# Nanobody mutations against a bacterial S4 domain protein

The target is a bacterial RNA-binding S4 domain-containing protein, possibly just one domain of it.

Target sequence: MPSSENETPPAQADRIDKWLWAVRVFKTRGLAADACRSGWVRVDEHAVKPAREVRAGEGVTVRQGLVTRTLRVVAIPRSRVGAKLVPEYCEELTPPGEFEQAREHRVQQVLARAPGAGRPTKRDRRALDRFLGRE

Starting nanobody (VHH): QVQLQESGGGLVQPGGSLRLSCAASGFTLGSYAMRWYRQAPGEEREFVAFISGRVGYKNYADSVKGRFTISRDNGKNTLYLQMNSLKPEDTAVYFCVAQLSQFDSSWGQGTQVTVSS

The predicted pose of the binder on its target:
Amino acid sequence: MPSSENETPPAQADRIDKWLWAVRVFKTRGLAADACRSGWVRVDEHAVKPAREVRAGEGVTVRQGLVTRTLRVVAIPRSRVGAKLVPEYCEELTPPGEFEQAREHRVQQVLARAPGAGRPTKRDRRALDRFLGRE
Amino acid sequence: QVQLQESGGGLVQPGGSLRLSCAASGFTLGSYAMRWYRQAPGEEREFVAFISGRVGYKNYADSVKGRFTISRDNGKNTLYLQMNSLKPEDTAVYFCVAQLSQFDSSWGQGTQVTVSS
Repeated sequence: MPSSENETPPAQADRIDKWLWAVRVFKTRGLAADACRSGWVRVDEHAVKPAREVRAGEGVTVRQGLVTRTLRVVAIPRSRVGAKLVPEYCEELTPPGEFEQAREHRVQQVLARAPGAGRPTKRDRRALDRFLGRE
Repeated sequence: QVQLQESGGGLVQPGGSLRLSCAASGFTLGSYAMRWYRQAPGEEREFVAFISGRVGYKNYADSVKGRFTISRDNGKNTLYLQMNSLKPEDTAVYFCVAQLSQFDSSWGQGTQVTVSS
């Protein structure tokens, strides 16, 4: 019989910096708060302060490097959760094209490093293949 | 391999009811967060309902609260959406979605629900 885990019911609301950390969008709460202060975290299309409360049903966008992630708050955990539990609290809505565009930008950066703009070298092809997961 | 097959859609009058089913294969449905989404023509996909994998915790979009109920039968490996008091704005293709990991989800092909007099 699978054992029941002890679960405290999710909270109704929490600070967005804590929630982002709790659902593993950021490795630390400080990084989440910094992203909010830098204007990289938005709720209802407005940049928010780290202490802005979020509730189930709200949409959140987060800029992380070249990717803008779109998330929905599903529930508010009491503490940081393990990776397998994240989907119970946070839904990843980021369009696949967003990840593809970021990957393509990195490919152009690799190709742009080749002097003379000629055919990629064997070394450049290996770097590109490794970046694309082709080995 | 994970497969999801929705059924139970159809044409219904306003105020009517339907129950959608989503049969899962290739995984144990009760171990994963599951969702219903819907998409009307020319619109983006819209969240409808959620059920957690562990405790059965449920959430609904505001537009369907009190009218729709998500549930599952782990013995049949099947997810359900009971839709009551249907309105024309509920007309859409309804998708069953399994959240297999943080960034990996599986979608069914959808079932059409049309609410019209």

The site centers on the target's helical stretch A83 to Y89, flanked by strand residues R69, E91 and E92 and loop residue V74. Numbering is sequential along each chain, without an antibody scheme. All structures and binding effects are computational predictions, not experimental measurements.

Each step mutates the parent sequence, the best design so far. Mutated positions are the binder's, and the residues they contact are the target's.

## Step 1: F50W+Q99F+Q102N+F103Y

CDR2's F50 rests on V74, while CDR3's Q99, Q102 and F103 lie against P87, V86 and R69, respectively. The predicted outcome is a loss of affinity. No reliable pose emerges, so the four mutations cannot be judged separately.

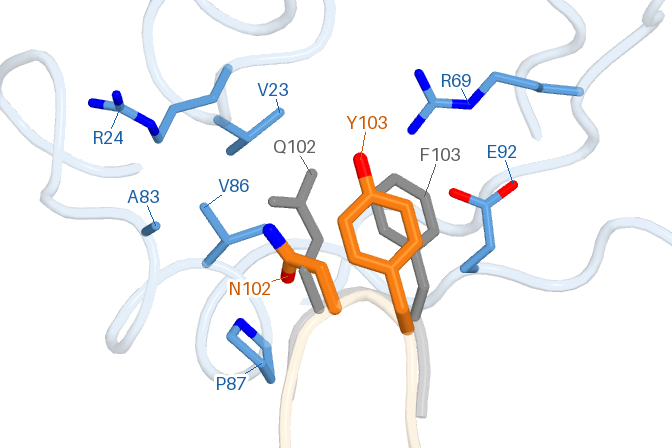
Q102N+F103Y overlaid on the parent pose near target R69, V86 and E92, with old side chains gray, new ones orange and target residues blue. Dashes in these pictures mark polar contacts in a single prediction; the text follows the consensus of the predictions, so the two can differ.

## Step 2: Q99H+Q102R

The two glutamines cover P87 and V86. With histidine and arginine there, the modelled complex appears less stable than the parent's. Its placement is uncertain, leaving no contacts to explain why.

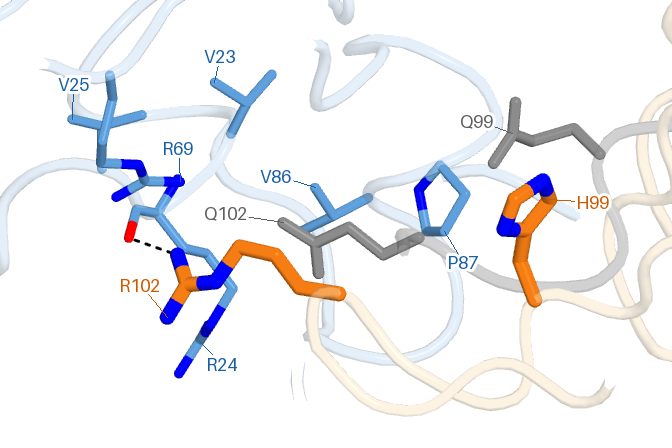
Q99H+Q102R near target V23, V86 and P87.

## Step 3: S52G+Q102R

S52 in CDR2 leans on E88, and Q102 on V86. The pair appears beneficial to predicted binding and is carried forward.

G52 only grazes E88. R102 keeps the V86 contact and adds a salt bridge to E92 and a hydrogen bond to the V23 backbone. Arginine's reach and charged tip plausibly outweigh repulsion from nearby R69, although glycine may share the credit.

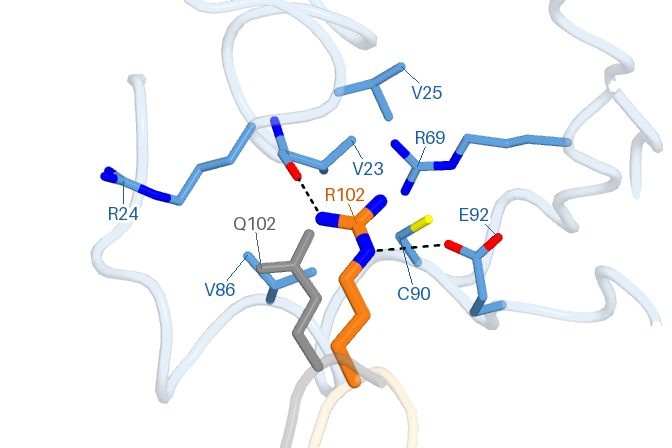
Q102R among target V23, R69, V86 and E92.

## Step 4: Y57H+R102K

Y57 in CDR2 touches P10 and hydrogen-bonds to the T8 backbone, while R102 links V23, V86 and E92. These mutations are expected to weaken binding.

H57 meets P10, A75 and E88, bonding to the E88 backbone, and binder V55 gains Y89. K102 loses all three links but stays near positive R69. Charge alone seems insufficient here, though H57 could also contribute.

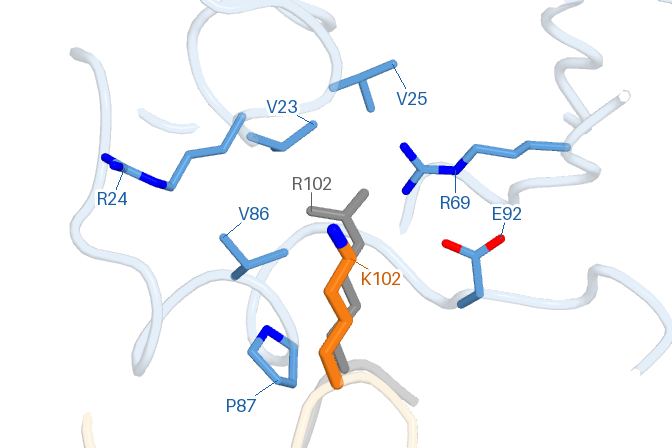
R102K near target V23, R69 and E92.

## Step 5: F50V+F103L

In the parent, F50 covers V74 and E88, and F103 now sits against E92 and target F99. The variant is predicted to bind much less tightly. It finds no dependable pose, perhaps because smaller aliphatic side chains cannot replace the broad rings.

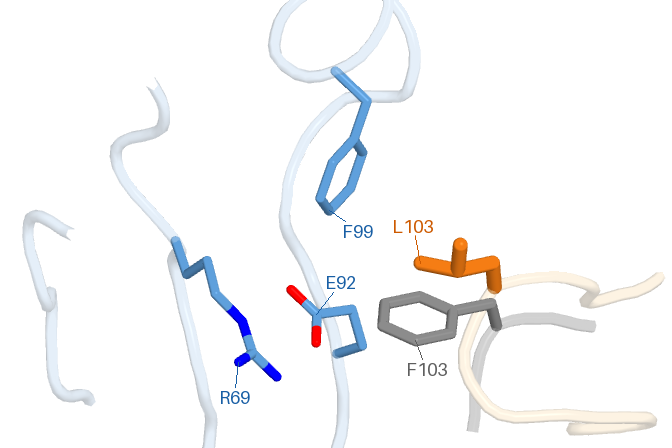
F103L beside target R69, E92 and F99.

## Step 6: K58I

K58 in CDR2 has no lasting target contact. Once K58I is introduced, the modelled interaction strengthens, and the mutation is kept.

I58 makes no lasting contact either, but neighboring binder Y57 gains packing on Y89. The benefit may be indirect, with a β-branched residue steadying this part of CDR2.

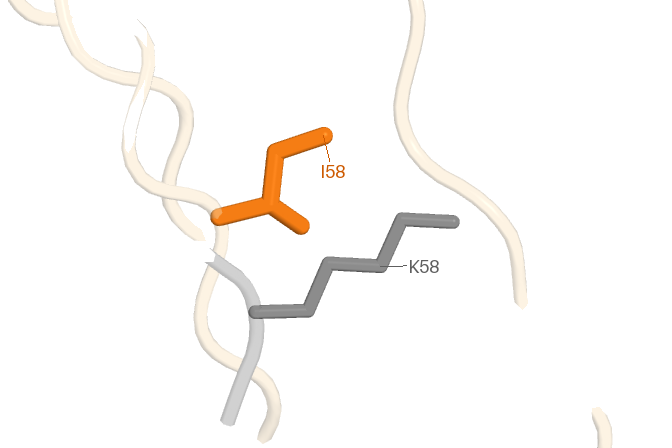
K58I, with no target residue close enough to draw.

## Step 7: Q99H

Q99 lies against P87 in the target helix. The predicted result is a large loss of affinity, with no trustworthy pose. Histidine alone thus suits this parent poorly, which may also account for step 2.

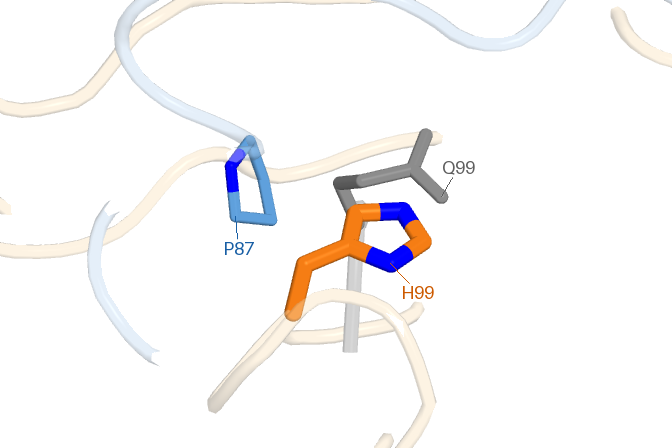
Q99H beside target P87.

## Step 8: F50I+G53Q

F50 contacts V74 and E88, and the backbone of CDR2's G53 hydrogen-bonds to E88. The computed complex appears far less stable than the parent's and has no well-defined arrangement. Losing the ring or crowding the glycine position could each be responsible.

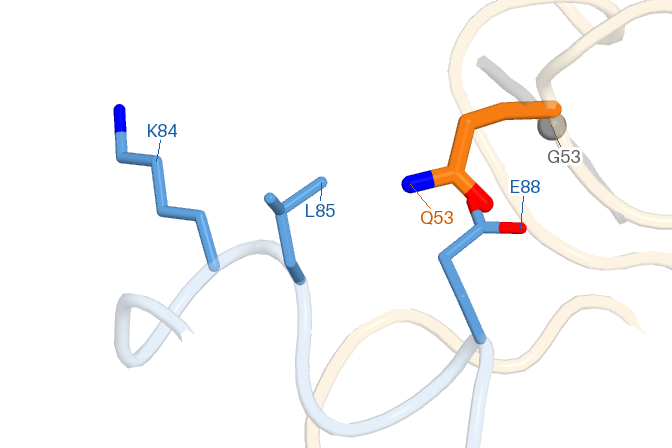
G53Q overlaid on the parent pose near target K84, L85 and E88.

## Step 9: G53L+S101I+R102Y+F103L

G53 bonds to E88, CDR3's S101 brushes P87, and F103 meets E92 and target F99. R102 pairs with E92, rests on V86 and bonds to the V23 and R24 backbones. The set appears strongly detrimental to predicted binding. No pose is reliable, but tyrosine's inability to form the salt bridge is one possible cause.

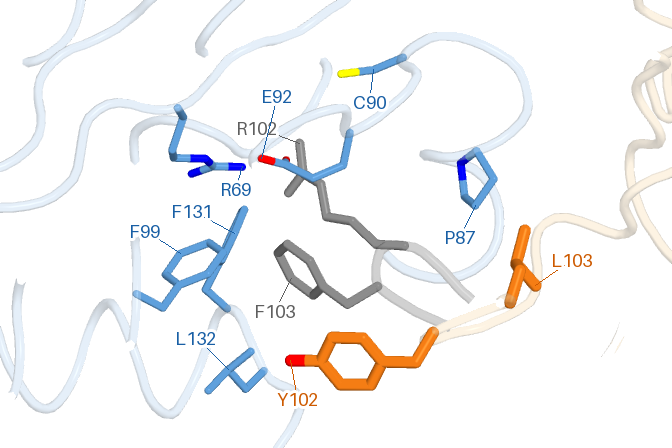
R102Y+F103L overlaid on the parent pose near target R69, E92 and F99.

## Step 10: F50Y+G53H

Both original residues engage E88, and F50 also covers V74. The pair is expected to weaken binding sharply. Without a credible pose, the added hydroxyl at 50 and the new ring at 53 both remain suspects.

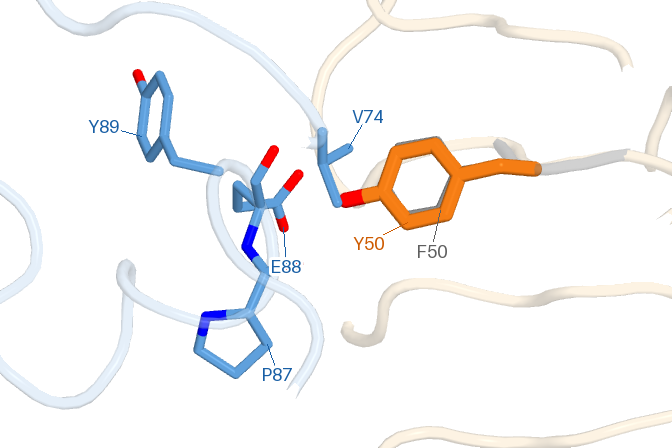
F50Y overlaid on the parent pose near target V74 and E88.

## Step 11: A33T+G52P+V55I+F103Y

CDR1's A33 skims P87 and E88. In CDR2, G52 skims E88 and V55 presses against it, while CDR3's F103 contacts E92 and target F99. By prediction, this variant should bind far less tightly than the parent. Its position is unresolved; three larger residues around E88 may be too much bulk.

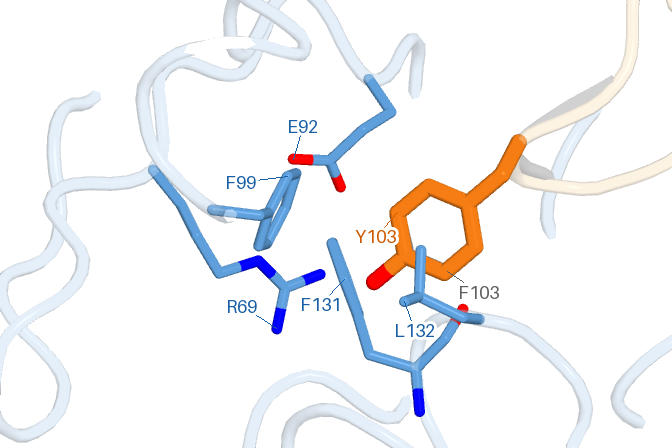
F103Y overlaid on the parent pose near target R69, E92 and F99.

## Step 12: G53R

G53 holds E88 through its backbone alone. With arginine in place, the predicted interaction weakens.

R53 retains that bond, packs against K84 and E88, and forms a salt bridge with E88. Binder Y37 also gains packing on E91. However, binder V55 loses E88, and binder R35 approaches the like-charged target R72. The side chain seems to shift the fit, costing more than its salt bridge returns.

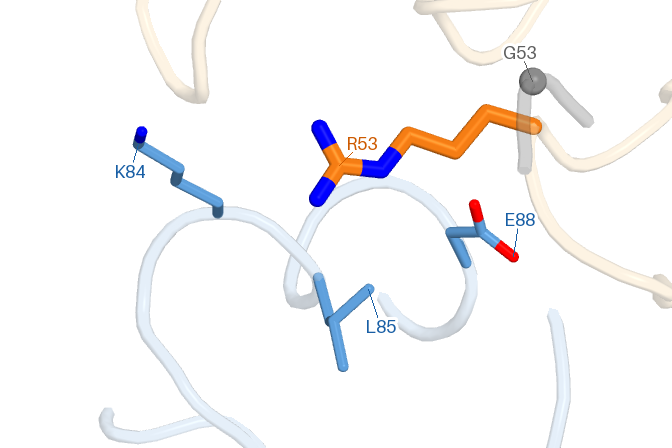
G53R beside target K84, L85 and E88.

## Step 13: A33W+R102I

A33 lightly touches P87 and E88, while R102 ties together V23, R24, V86 and E92. The prediction is a steep drop in affinity, without a convincing pose. Tryptophan may crowd the helix, and isoleucine cannot supply arginine's polar bonds.

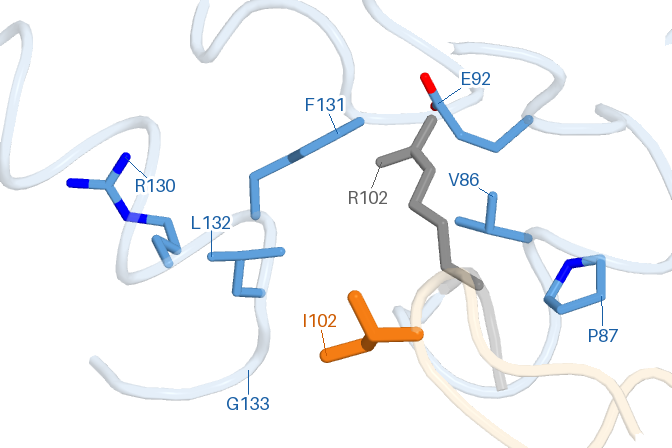
R102I overlaid on the parent pose near target V86, P87 and E92.

## Step 14: Q99Y+D104E

Q99 rests on P87, and D104, also in CDR3, has no persistent target contact. The modelled complex appears much less stable than the parent's. No firm pose is available, though another ring at 99 echoes step 7.

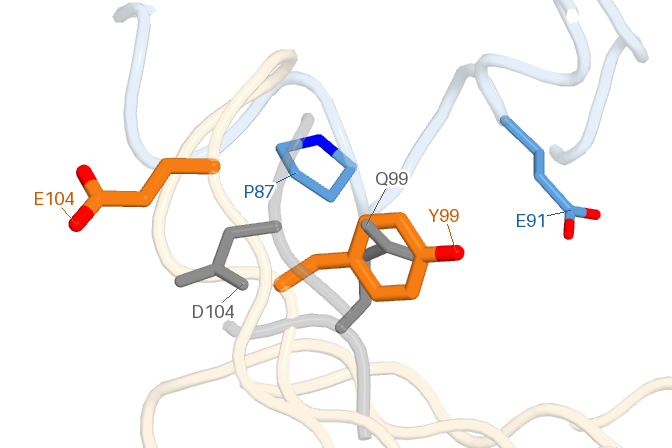
Q99Y+D104E near target P87 and E91.

## Step 15: G52A+R54I+Y57N+Q99Y

G52 grazes E88, and CDR2's R54 lies on L85 while its backbone bonds to E88. Y57 covers A75 and Y89, and Q99 meets P87. Together the mutations appear highly detrimental to computed binding. The pose is again uncertain, and Q99Y, shared with step 14, is only one candidate cause.

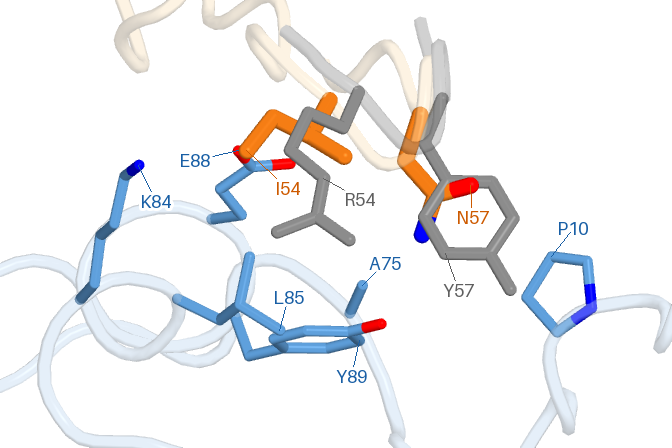
R54I+Y57N near target A75, L85, E88 and Y89.

## Step 16: G56P+Y57N+Q99H+L100F

In CDR2, G56 skims E88 and Y57 covers A75 and Y89. In CDR3, Q99 meets P87 and L100 has no regular partner. The combination is expected to improve binding and becomes the parent sequence.

P56 brushes E7 and P10, N57 hydrogen-bonds to the V74 backbone, H99 rests on P87, and F100 grazes K84 and P87. Binder A33, V55 and R102 gain packing on E88, P10 and E92, respectively. Binder Y37 loses its hydrogen bond to R72, and binder N59 its bond to the V74 backbone.

Q99H alone is predicted to be harmful, so context evidently matters. Proline may stiffen CDR2 and F100 may reposition CDR3, but no mutation can be credited individually.

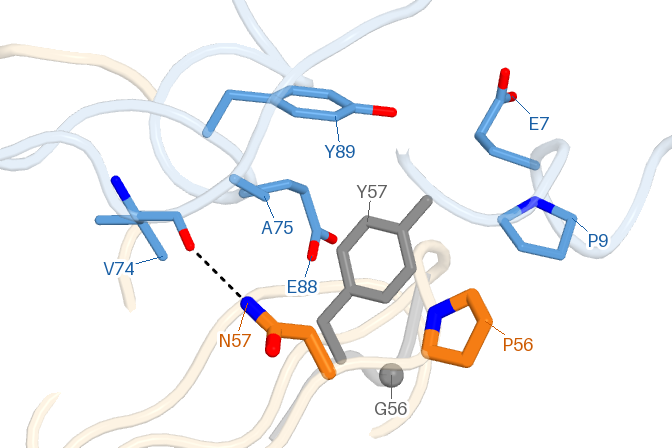
G56P+Y57N near target E7, V74, A75 and Y89.

## Step 17: R54N+N59Q+S101F+F103H

R54 contacts L85 and E88, CDR2's N59 just reaches V74, S101 skims A83 and P87, and F103 lies on E92 and target F99. The variant is predicted to bind far less tightly than the parent.

N54 keeps the backbone bond to E88 but loses L85. Q59 bonds to the V74 backbone, F101 meets A83, and H103 keeps both partners while adding a hydrogen bond to E92. Meanwhile, binder V55 loses P10, and binder N57 and R102 lose their bonds to the V74 and V23 backbones. The new contacts apparently fail to compensate.

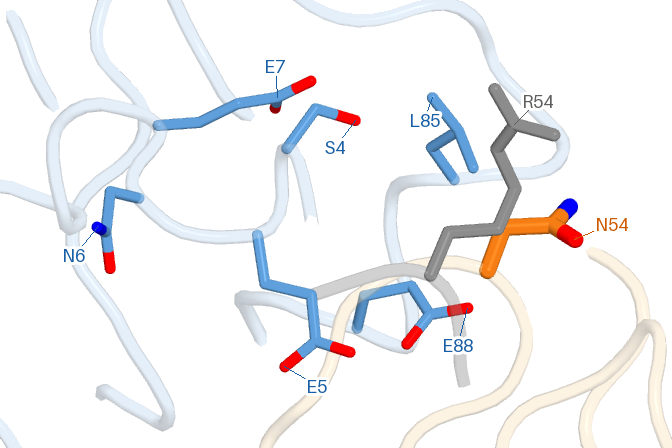
R54N near target E7, L85 and E88.

## Step 18: F50I+N57S+F100Y+R102N

F50 covers V74 and E88, N57 bonds to V74, F100 grazes K84 and P87, and R102 links V23, V86 and E92. Once these mutations are introduced, the modelled interaction weakens greatly. No reliable pose remains, plausibly because three contacting side chains are shortened at once.

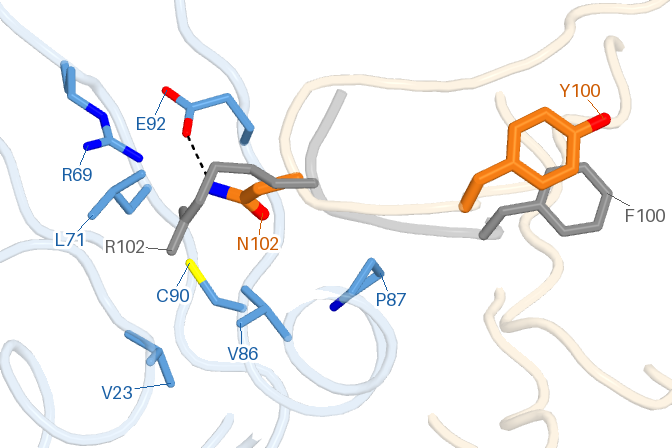
F100Y+R102N overlaid on the parent pose near target V23, V86, P87 and E92.

## What the predictions favor

The best design comes from step 16 and carries S52G+G56P+Y57N+K58I+Q99H+L100F+Q102R. It is predicted to bind far better than the start, with moderate confidence in its interface.

Final sequence: QVQLQESGGGLVQPGGSLRLSCAASGFTLGSYAMRWYRQAPGEEREFVAFIGGRVPNINYADSVKGRFTISRDNGKNTLYLQMNSLKPEDTAVYFCVAHFSRFDSSWGQGTQVTVSS

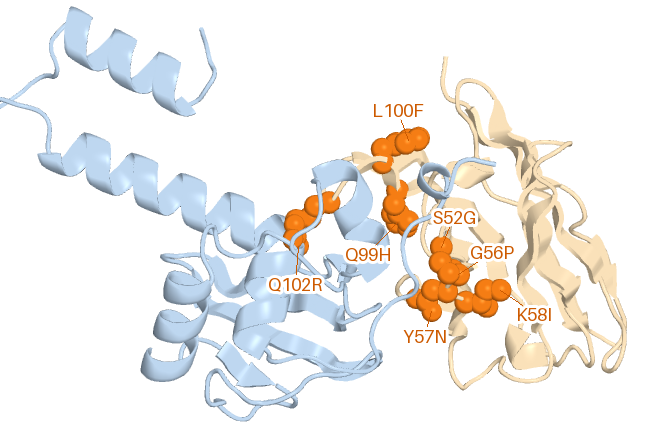
The final complex, with the target pale blue, the binder pale orange and side chains that differ from the start as orange spheres.

The predictions favor a close fit around target P87 and E88, with small binder residues at 33 and 52 and glycine at 53. The backbones of binder G53 and R54 bond to E88, while R54's long side chain covers L85. Binder V55 supplies nonpolar packing on P10, E88 and Y89, and N57 bonds to the V74 backbone.

On the target's acidic strand, binder R35 and Y37 engage E91. Binder 102 favors arginine, which can span E92, V86 and the V23 backbone. Phenylalanine is preferred at binder 50, against V74 and E88, and at 103, against E92 and target F99. Every variant replacing R102 or either phenylalanine fares worse, though always alongside other mutations.

Isoleucine is favored at binder 58 despite lacking a steady contact, and H99 only in company with P56, N57 and F100. The predictions argue against adding a ring at 99 on its own, adding bulk at 53, or pursuing new polar bonds that displace existing contacts.